# Fitting a nanobody to a TfoX/Sxy family protein

A protein surface that mixes charged and oily side chains poses two problems at once. A binder has to cover the oily groups closely, yet give a hydrogen-bonding partner to any charge it shields from water. The helices and loops of this target, a TfoX/Sxy family protein from Alphaproteobacteria (possibly a single domain of it), offer such a mixture.

Target sequence: MTRIRDLLNLGPVMENRLAEVDITTAEQLARVGVVEAYARLKFAFGAAITLNALYAMEAAIEGLDWRELPDERKRELREAASATSLAGATTARSEPKA

Starting nanobody: QVQLVESGGGSVQAGGSLRLSCVASGDISSISHMGWFRQAPGKEREGVAALNTKTGSSYYADSVKGRFTVSLDNAKNTVYLQMNSLKPEDTALYYCAALVIDPDTEYGGIDSHYWGQGTQVTVSA

Folding the sequences together gives this model.
């Protein structure tokens, strides 16, 4: 099992934050997915979590420096994160994934 | 499934106080965090305060720190937001939210966020 702090782009601060939302290993982060991880972090920590955290986690999973993540991938991540935020209405949130 | 029911919104003069309540029901054993978000006209929804239901640790947006307090009554599965020293900038639709983390679900995290219907808070100058 690979510790979060051992990934590129991520360190002890991000490791502690991810642990707060029950993500403690790189394998868990990959399994949960970075969009969901970002949504959990935004829930728990608010404005301290920026889109750079989303990009950093995705790049870390791919083994890249987050600044090297292509702009089109960043846009895809932003759109996915925004869709999760929009799905926040009560009781009707059992939509199947496409 | 988790159901969230908010109450306590209303209108108040600047400097006043309000207390929001949110009762959780359903599969509440899976709730890891509860908290409050708000959305003002023309703005994106933003986190206001959140609380880890297991440890009691809390988070606050910088704009409300020192004025708002989030708390949990475990016996009632109710999260509160005490809002003091209210400002016109606090005017928004306030949503109760729950983060559900289920380590055993084969769909892990698909419907990990649950929301109430929102309660309006209006702060007059």
């Amino acid at each position: 099992m690979t510790r979060i702090r051992d990934l590129l782009n991520l360190g002890p601060v991000m490791e502690n934050r991810l642990a707060e939302v029950d993500i403690t290993t790189a394998e868990q982060l990959a399994r949960v997915g970075v969009v969901e991880a970002y949504a959990r972090l935004k829930f728990a920590f608010g404005a301290a979590i920026t889109l750079n955290a989303l990009y950093a986690m995705e790049a870390a999973i791919e083994g890249l420096d987050w600044r090297e993540l292509p702009d089109e991938r960043k846009r895809e991540l932003r759109e996915a994160a925004s869709a999760t935020s929009l799905a926040g209405a009560t009781t009707a949130r059992s939509e199947p994934k496409a | 499934q988790v159901q969230l029911v908010e109450s306590g919104g209303g209108s108040v003069q600047a400097g006043g106080s309000l207390r929001l309540s949110c009762v959780a029901s359903g599969d509440i054993s899976s709730i890891s965090h509860m908290g409050w978000f708000r959305q003002a006209p023309g703005k994106e929804r933003e986190g206001v305060a959140a609380l880890n239901t297991k440890t009691g640790s809390s988070y606050y947006a910088d704009s409300v720190k020192g004025r708002f307090t989030v708390s949990l009554d475990n016996a009632k599965n109710t999260v509160y937001l005490q809002m003091n020293s209210l400002k016109p900038e606090d005017t928004a639709l306030y949503y109760c939210a729950a983060l559900v983390i289920d380590p055993d679900t084969e769909y892990g995290g698909i419907d990990s966020h649950y929301w109430g219907q929102g309660t309006q808070v209006t702060v007059s100058a």

Nothing here is measured: every structure is a computer prediction, and every effect on binding is a judgement drawn from the modelled interface.

Residues are numbered sequentially along each chain, not by an antibody scheme. Each mutant carries one replacement in the nanobody and is compared with the parent, the best design so far. The first parent is the starting nanobody, which has no reliable predicted position on the target.

## 1. Y59I

What happens when Y59, in CDR2, becomes isoleucine?

Y59I is a predicted loss. A flat ring and its hydroxyl give way to a branched aliphatic side chain. Neither parent nor mutant docks convincingly, so no particular contact can be blamed.

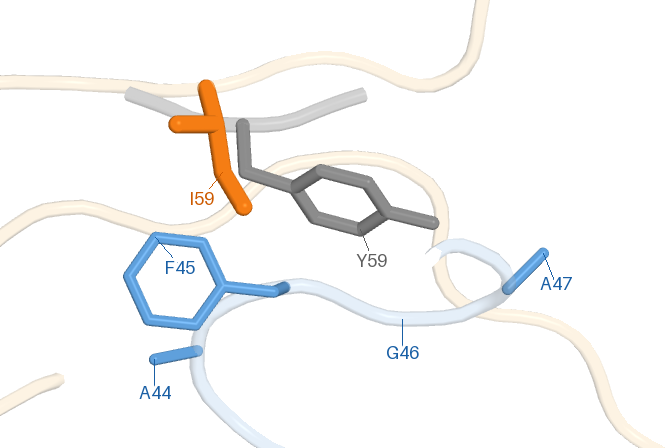
Y59I with target A44, F45, G46 and A47; in close-ups the old side chain is gray, the new one orange and target residues blue. Each close-up shows one of several predicted models, with close polar atoms joined by dashes; the text follows the consensus of the predictions, so the two can differ.

## 2. A50K

How does lysine fare in place of A50, also in CDR2?

A50K brings a predicted loss. A long, charged side chain needs much more room than a methyl group, though with no trustworthy pose for either design, crowding is only a guess.

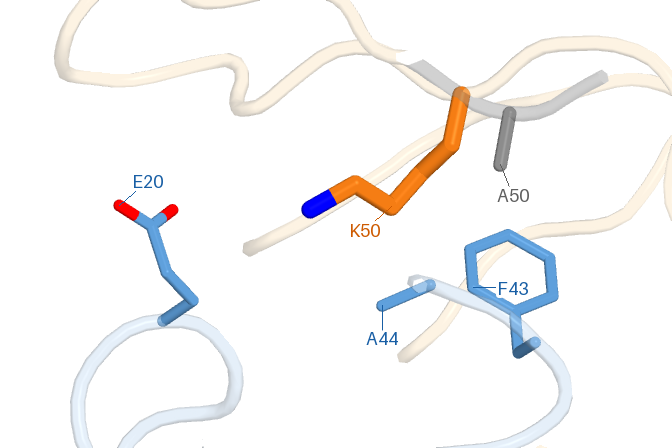
A50K with target E20, F43 and A44.

## 3. H33E

What does glutamate do at H33, in CDR1?

The predicted result of H33E is a loss. It trades a ring that can donate and accept hydrogen bonds for a negative charge. Docking remains uncertain, and contacts offer no explanation.

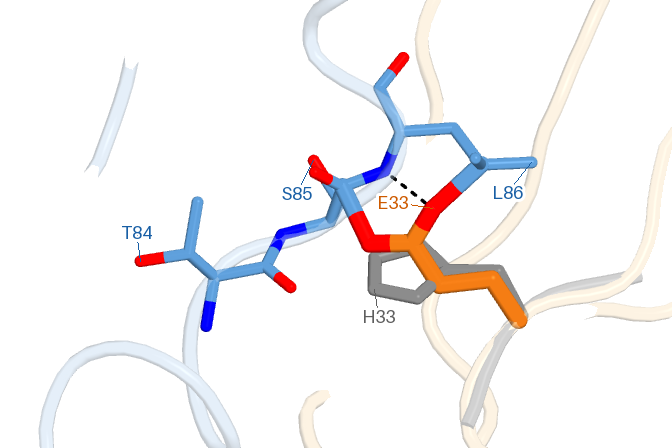
H33E with target T84, S85 and L86, the old binder overlaid on the new pose.

## 4. S57L

How does the interface respond to leucine at S57, in CDR2?

S57L gives a predicted loss. The replacement removes a hydroxyl and adds oily bulk, but neither residue has a dependable target partner that would reveal the cause.

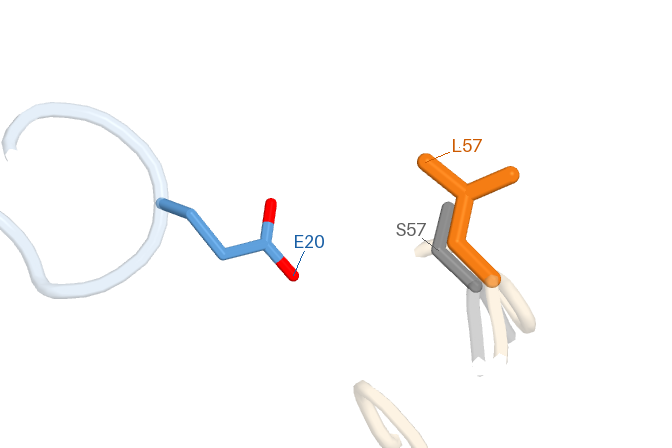
S57L with target E20.

## 5. A50S

What follows from putting serine at A50?

A50S leaves predicted binding about unchanged, and the parent stays. The pose is still unresolved. Since serine is tolerated and lysine is not, this position may need a small side chain.

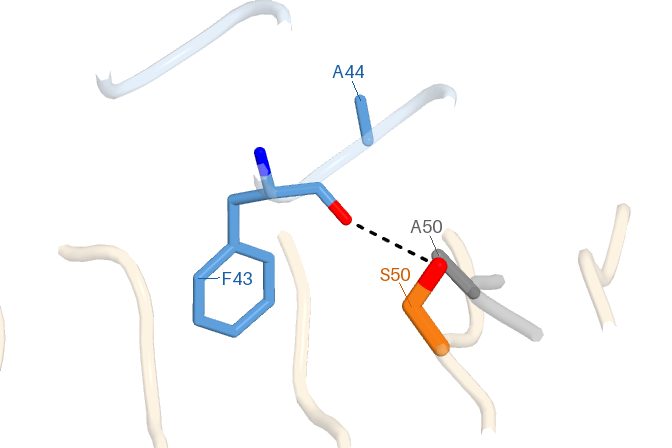
A50S with target F43 and A44.

## 6. D111E

What is the effect of lengthening D111, in CDR3, to glutamate?

D111E comes out as a predicted loss. It keeps the negative charge and extends it by one carbon. Neither version settles on the target, so the reason is unclear.

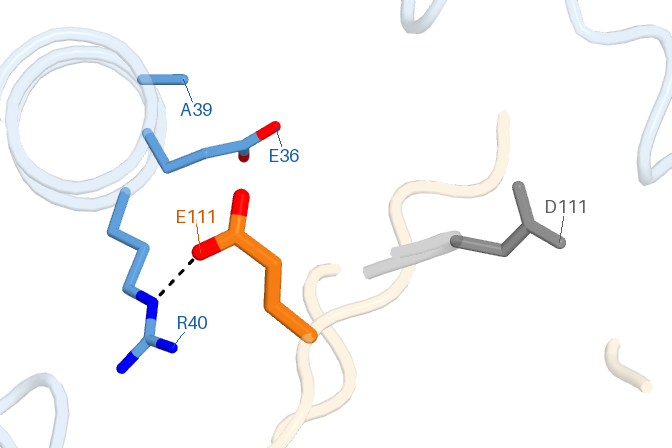
D111E with target E36, A39 and R40, the old binder overlaid on the new pose.

## 7. L99P

How does proline perform at L99, in CDR3?

A loss is predicted for L99P. Proline restricts the backbone, removes its amide hydrogen and has less reach than leucine. Any of these could matter, and two uncertain poses cannot distinguish them.

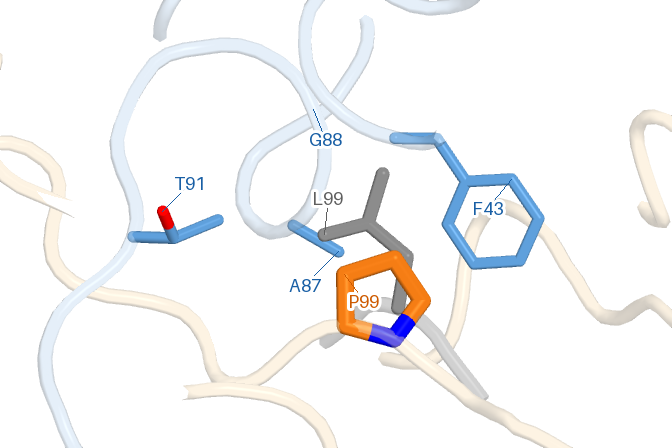
L99P with target F43, A87, G88 and T91, the old binder overlaid on the new pose.

## 8. I101K

What happens when I101, further along CDR3, becomes lysine?

I101K is a predicted loss. A compact hydrophobic group becomes flexible and positively charged. The position may prefer an oily residue, although there are no reliable contacts to confirm this.

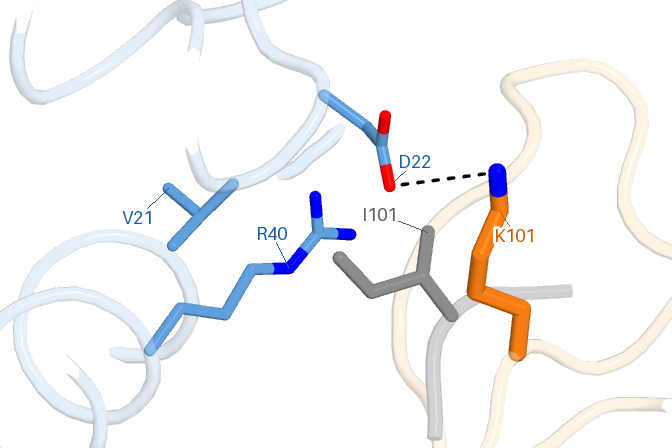
I101K with target V21, D22 and R40.

## 9. H33W

How does tryptophan compare with histidine at position 33?

H33W yields a predicted loss, again without a settled pose. Tryptophan is aromatic like histidine but considerably larger, so a ring alone does not seem to be enough.

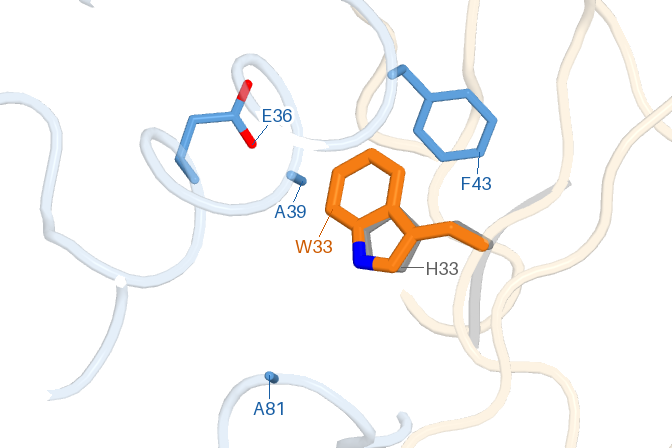
H33W with target E36, A39, F43 and A81, the old binder overlaid on the new pose.

## 10. Y59F

What does removing the hydroxyl from Y59 do?

Y59F makes essentially no predicted difference, so it is not kept. Even so, F59 can be placed against target A44 and F45, whereas the parent's tyrosine has no dependable placement. The ring, which isoleucine lacks, appears to matter more than the hydroxyl.

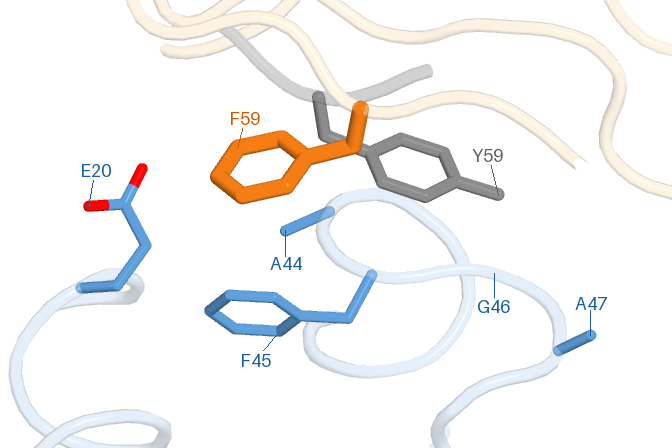
Y59F with target E20, A44, F45, G46 and A47.

## 11. Y59L

And what does leucine do at Y59?

Y59L produces a predicted loss and no reliable pose. Both aliphatic replacements fall short while phenylalanine holds level, which suggests a need for a flat aromatic surface beyond simple hydrophobicity.

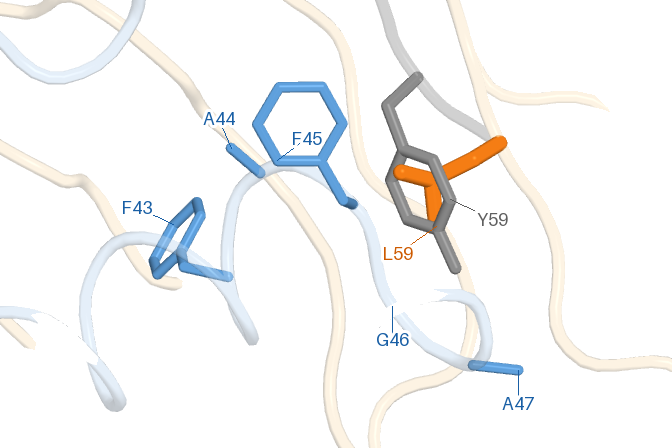
Y59L with target F43, A44, F45, G46 and A47.

## 12. D111S

What comes of changing D111 to serine?

D111S is a predicted gain and becomes the parent. Where the aspartate had no defined partner, S111 hydrogen-bonds to target E36 and rests against target R40. Aspartate or glutamate here would probably repel E36, while a small neutral hydroxyl can donate a hydrogen bond to it.

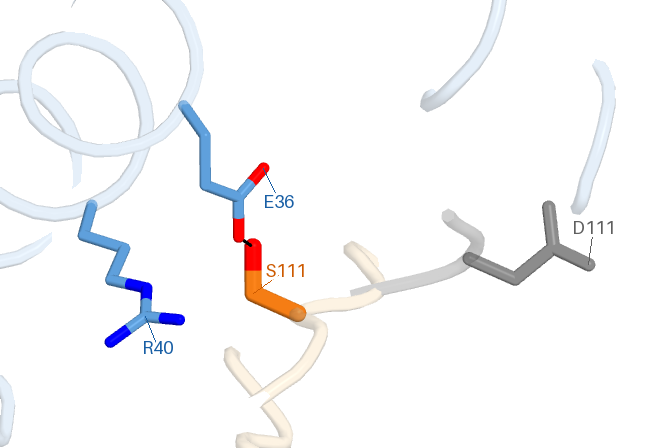
D111S with target E36 and R40, the old binder overlaid on the new pose.

## 13. H33R

With S111 in place, how does arginine fare at H33?

H33R causes a large predicted loss. The parent's histidine hydrogen-bonds to target E20 and lies against E20, F43 and A44, but the mutant no longer docks reliably. Although arginine could in principle pair with E20, it probably cannot reproduce the compact ring's fit.

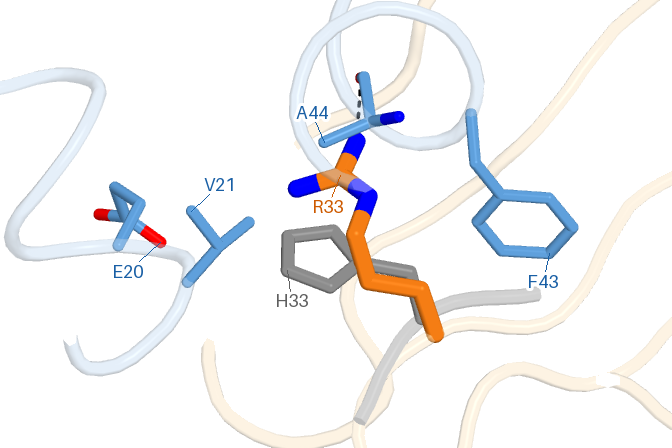
H33R with target E20, V21, F43 and A44.

## 14. H33A

What if H33 is trimmed to alanine?

For H33A the predicted loss is large, and the pose again becomes uncertain. A methyl group cannot bond to target E20 and offers little surface to F43 and A44. With acidic, basic, bulky and tiny replacements all losing, histidine seems to supply a particular combination of size and polarity.

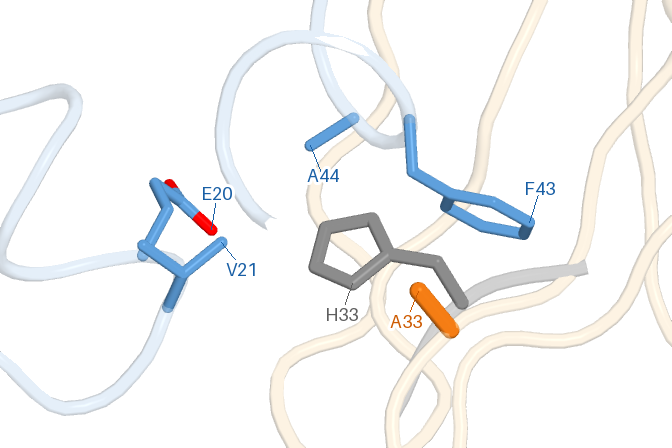
H33A with target E20, V21, F43 and A44.

## 15. G109S

What does a serine side chain do at G109, in CDR3?

G109S delivers a large predicted gain, and the new parent carries both S109 and S111. Glycine holds target R40 through a backbone hydrogen bond alone. Serine keeps that bond, adds hydrogen bonds to target D22 and R40, and sits against D22. A hydroxyl can both donate and accept, which probably suits a spot between opposite charges.

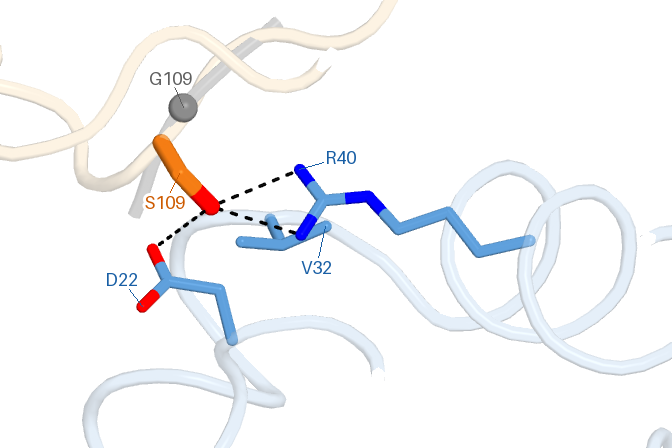
G109S with target D22, V32 and R40.

## 16. S111N

How does asparagine compare with serine at position 111?

S111N leads to a large predicted loss. In the parent, S111 hydrogen-bonds to target E36 and R40 and leans on R40, whereas N111 finds no lasting partner. The pose moves, and the nanobody's S109 loses both its bonds to R40. Asparagine is neutral but close to aspartate in size, so this position probably demands smallness as well as the absence of negative charge.

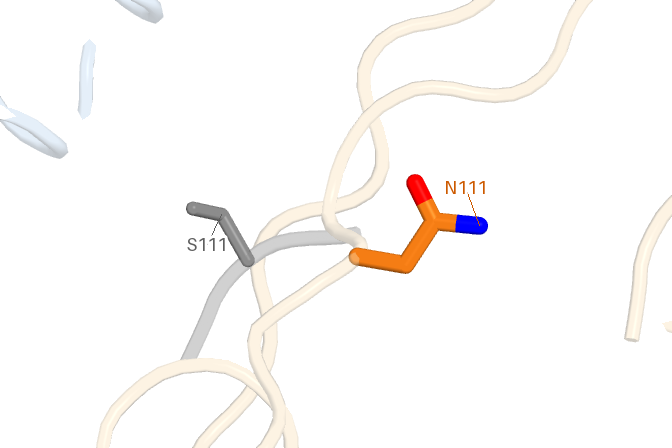
S111N, with the old binder overlaid on the new pose and no target residue near enough to draw.

## 17. S32R

What happens when S32, in CDR1, becomes arginine?

S32R is a large predicted loss. Serine only grazes target E20, while arginine forms a salt bridge with target D22. However, the neighbouring H33 gives up its original hydrogen bond and packing with E20, instead bonding to the E20 backbone and touching target V21. The new charge pair apparently fails to make up for displacing the histidine.

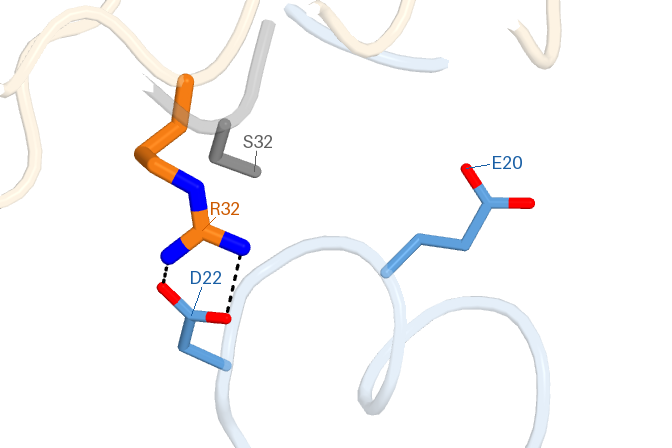
S32R with target E20 and D22.

## 18. H113V

What is the effect of valine at H113, in CDR3?

H113V gives a predicted gain and is kept. Histidine touches target L86, while valine packs against target F43, whose nonpolar ring plausibly suits it.

Elsewhere, the nanobody's A50 now meets target A44, and its D104 gains a contact with target Q28 and a salt bridge with R31. Its Y59 loses contact with A44, and S111 no longer packs against R40. The benefit may therefore come partly from this wider adjustment.

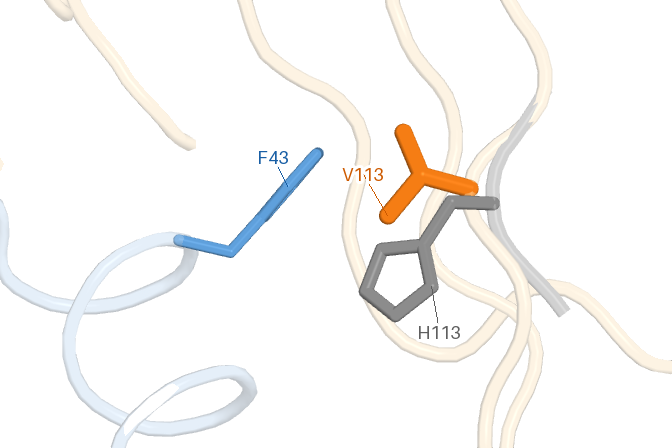
H113V with target F43, the old binder overlaid on the new pose.

## The resulting design

The best design combines D111S, G109S and H113V, all in CDR3. It shows a large predicted gain over the starting nanobody, and its interface is modelled with confidence.

Final sequence: QVQLVESGGGSVQAGGSLRLSCVASGDISSISHMGWFRQAPGKEREGVAALNTKTGSSYYADSVKGRFTVSLDNAKNTVYLQMNSLKPEDTALYYCAALVIDPDTEYGSISSVYWGQGTQVTVSA

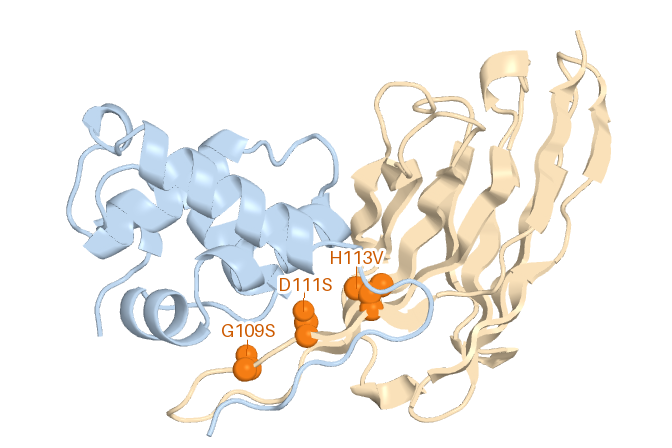
The final complex, with the target pale blue, the binder pale orange and side chains that differ from the start as orange spheres.

## What this target wants from a binder

The predictions favor a close, largely hydrophobic cover for target F43, supplied by the nanobody's H33, F37, A97, L99 and V113. Beside it, A50 meets target A44, and the position seems to need a small residue. Position 59 does best with an aromatic ring: Y59 lies against target F45 and G46 and hydrogen-bonds to the backbone of A47. Histidine is favored over every replacement tried at 33, where it finally contacts F43 and A44, while the nanobody's N52 bonds to target E20.

Around target E36 and R40, the predictions favor small, neutral hydroxyl side chains. S109 bonds to R40 and S111 to E36, each through both side chain and backbone. The nanobody's I101 adds nonpolar packing against target V21, D22 and R40. Further contacts, not tested by replacement, come from D104 and the T105 backbone at target R31, and from framework W115 at target A89 and T90.

The predictions disfavor acidic residues or asparagine at 111, aliphatic residues at 59, lysine at 50 or 101, proline at 99 and leucine at 57. They also weigh against arginine at 32, where a new salt bridge comes with a disturbed neighbour and weaker predicted binding.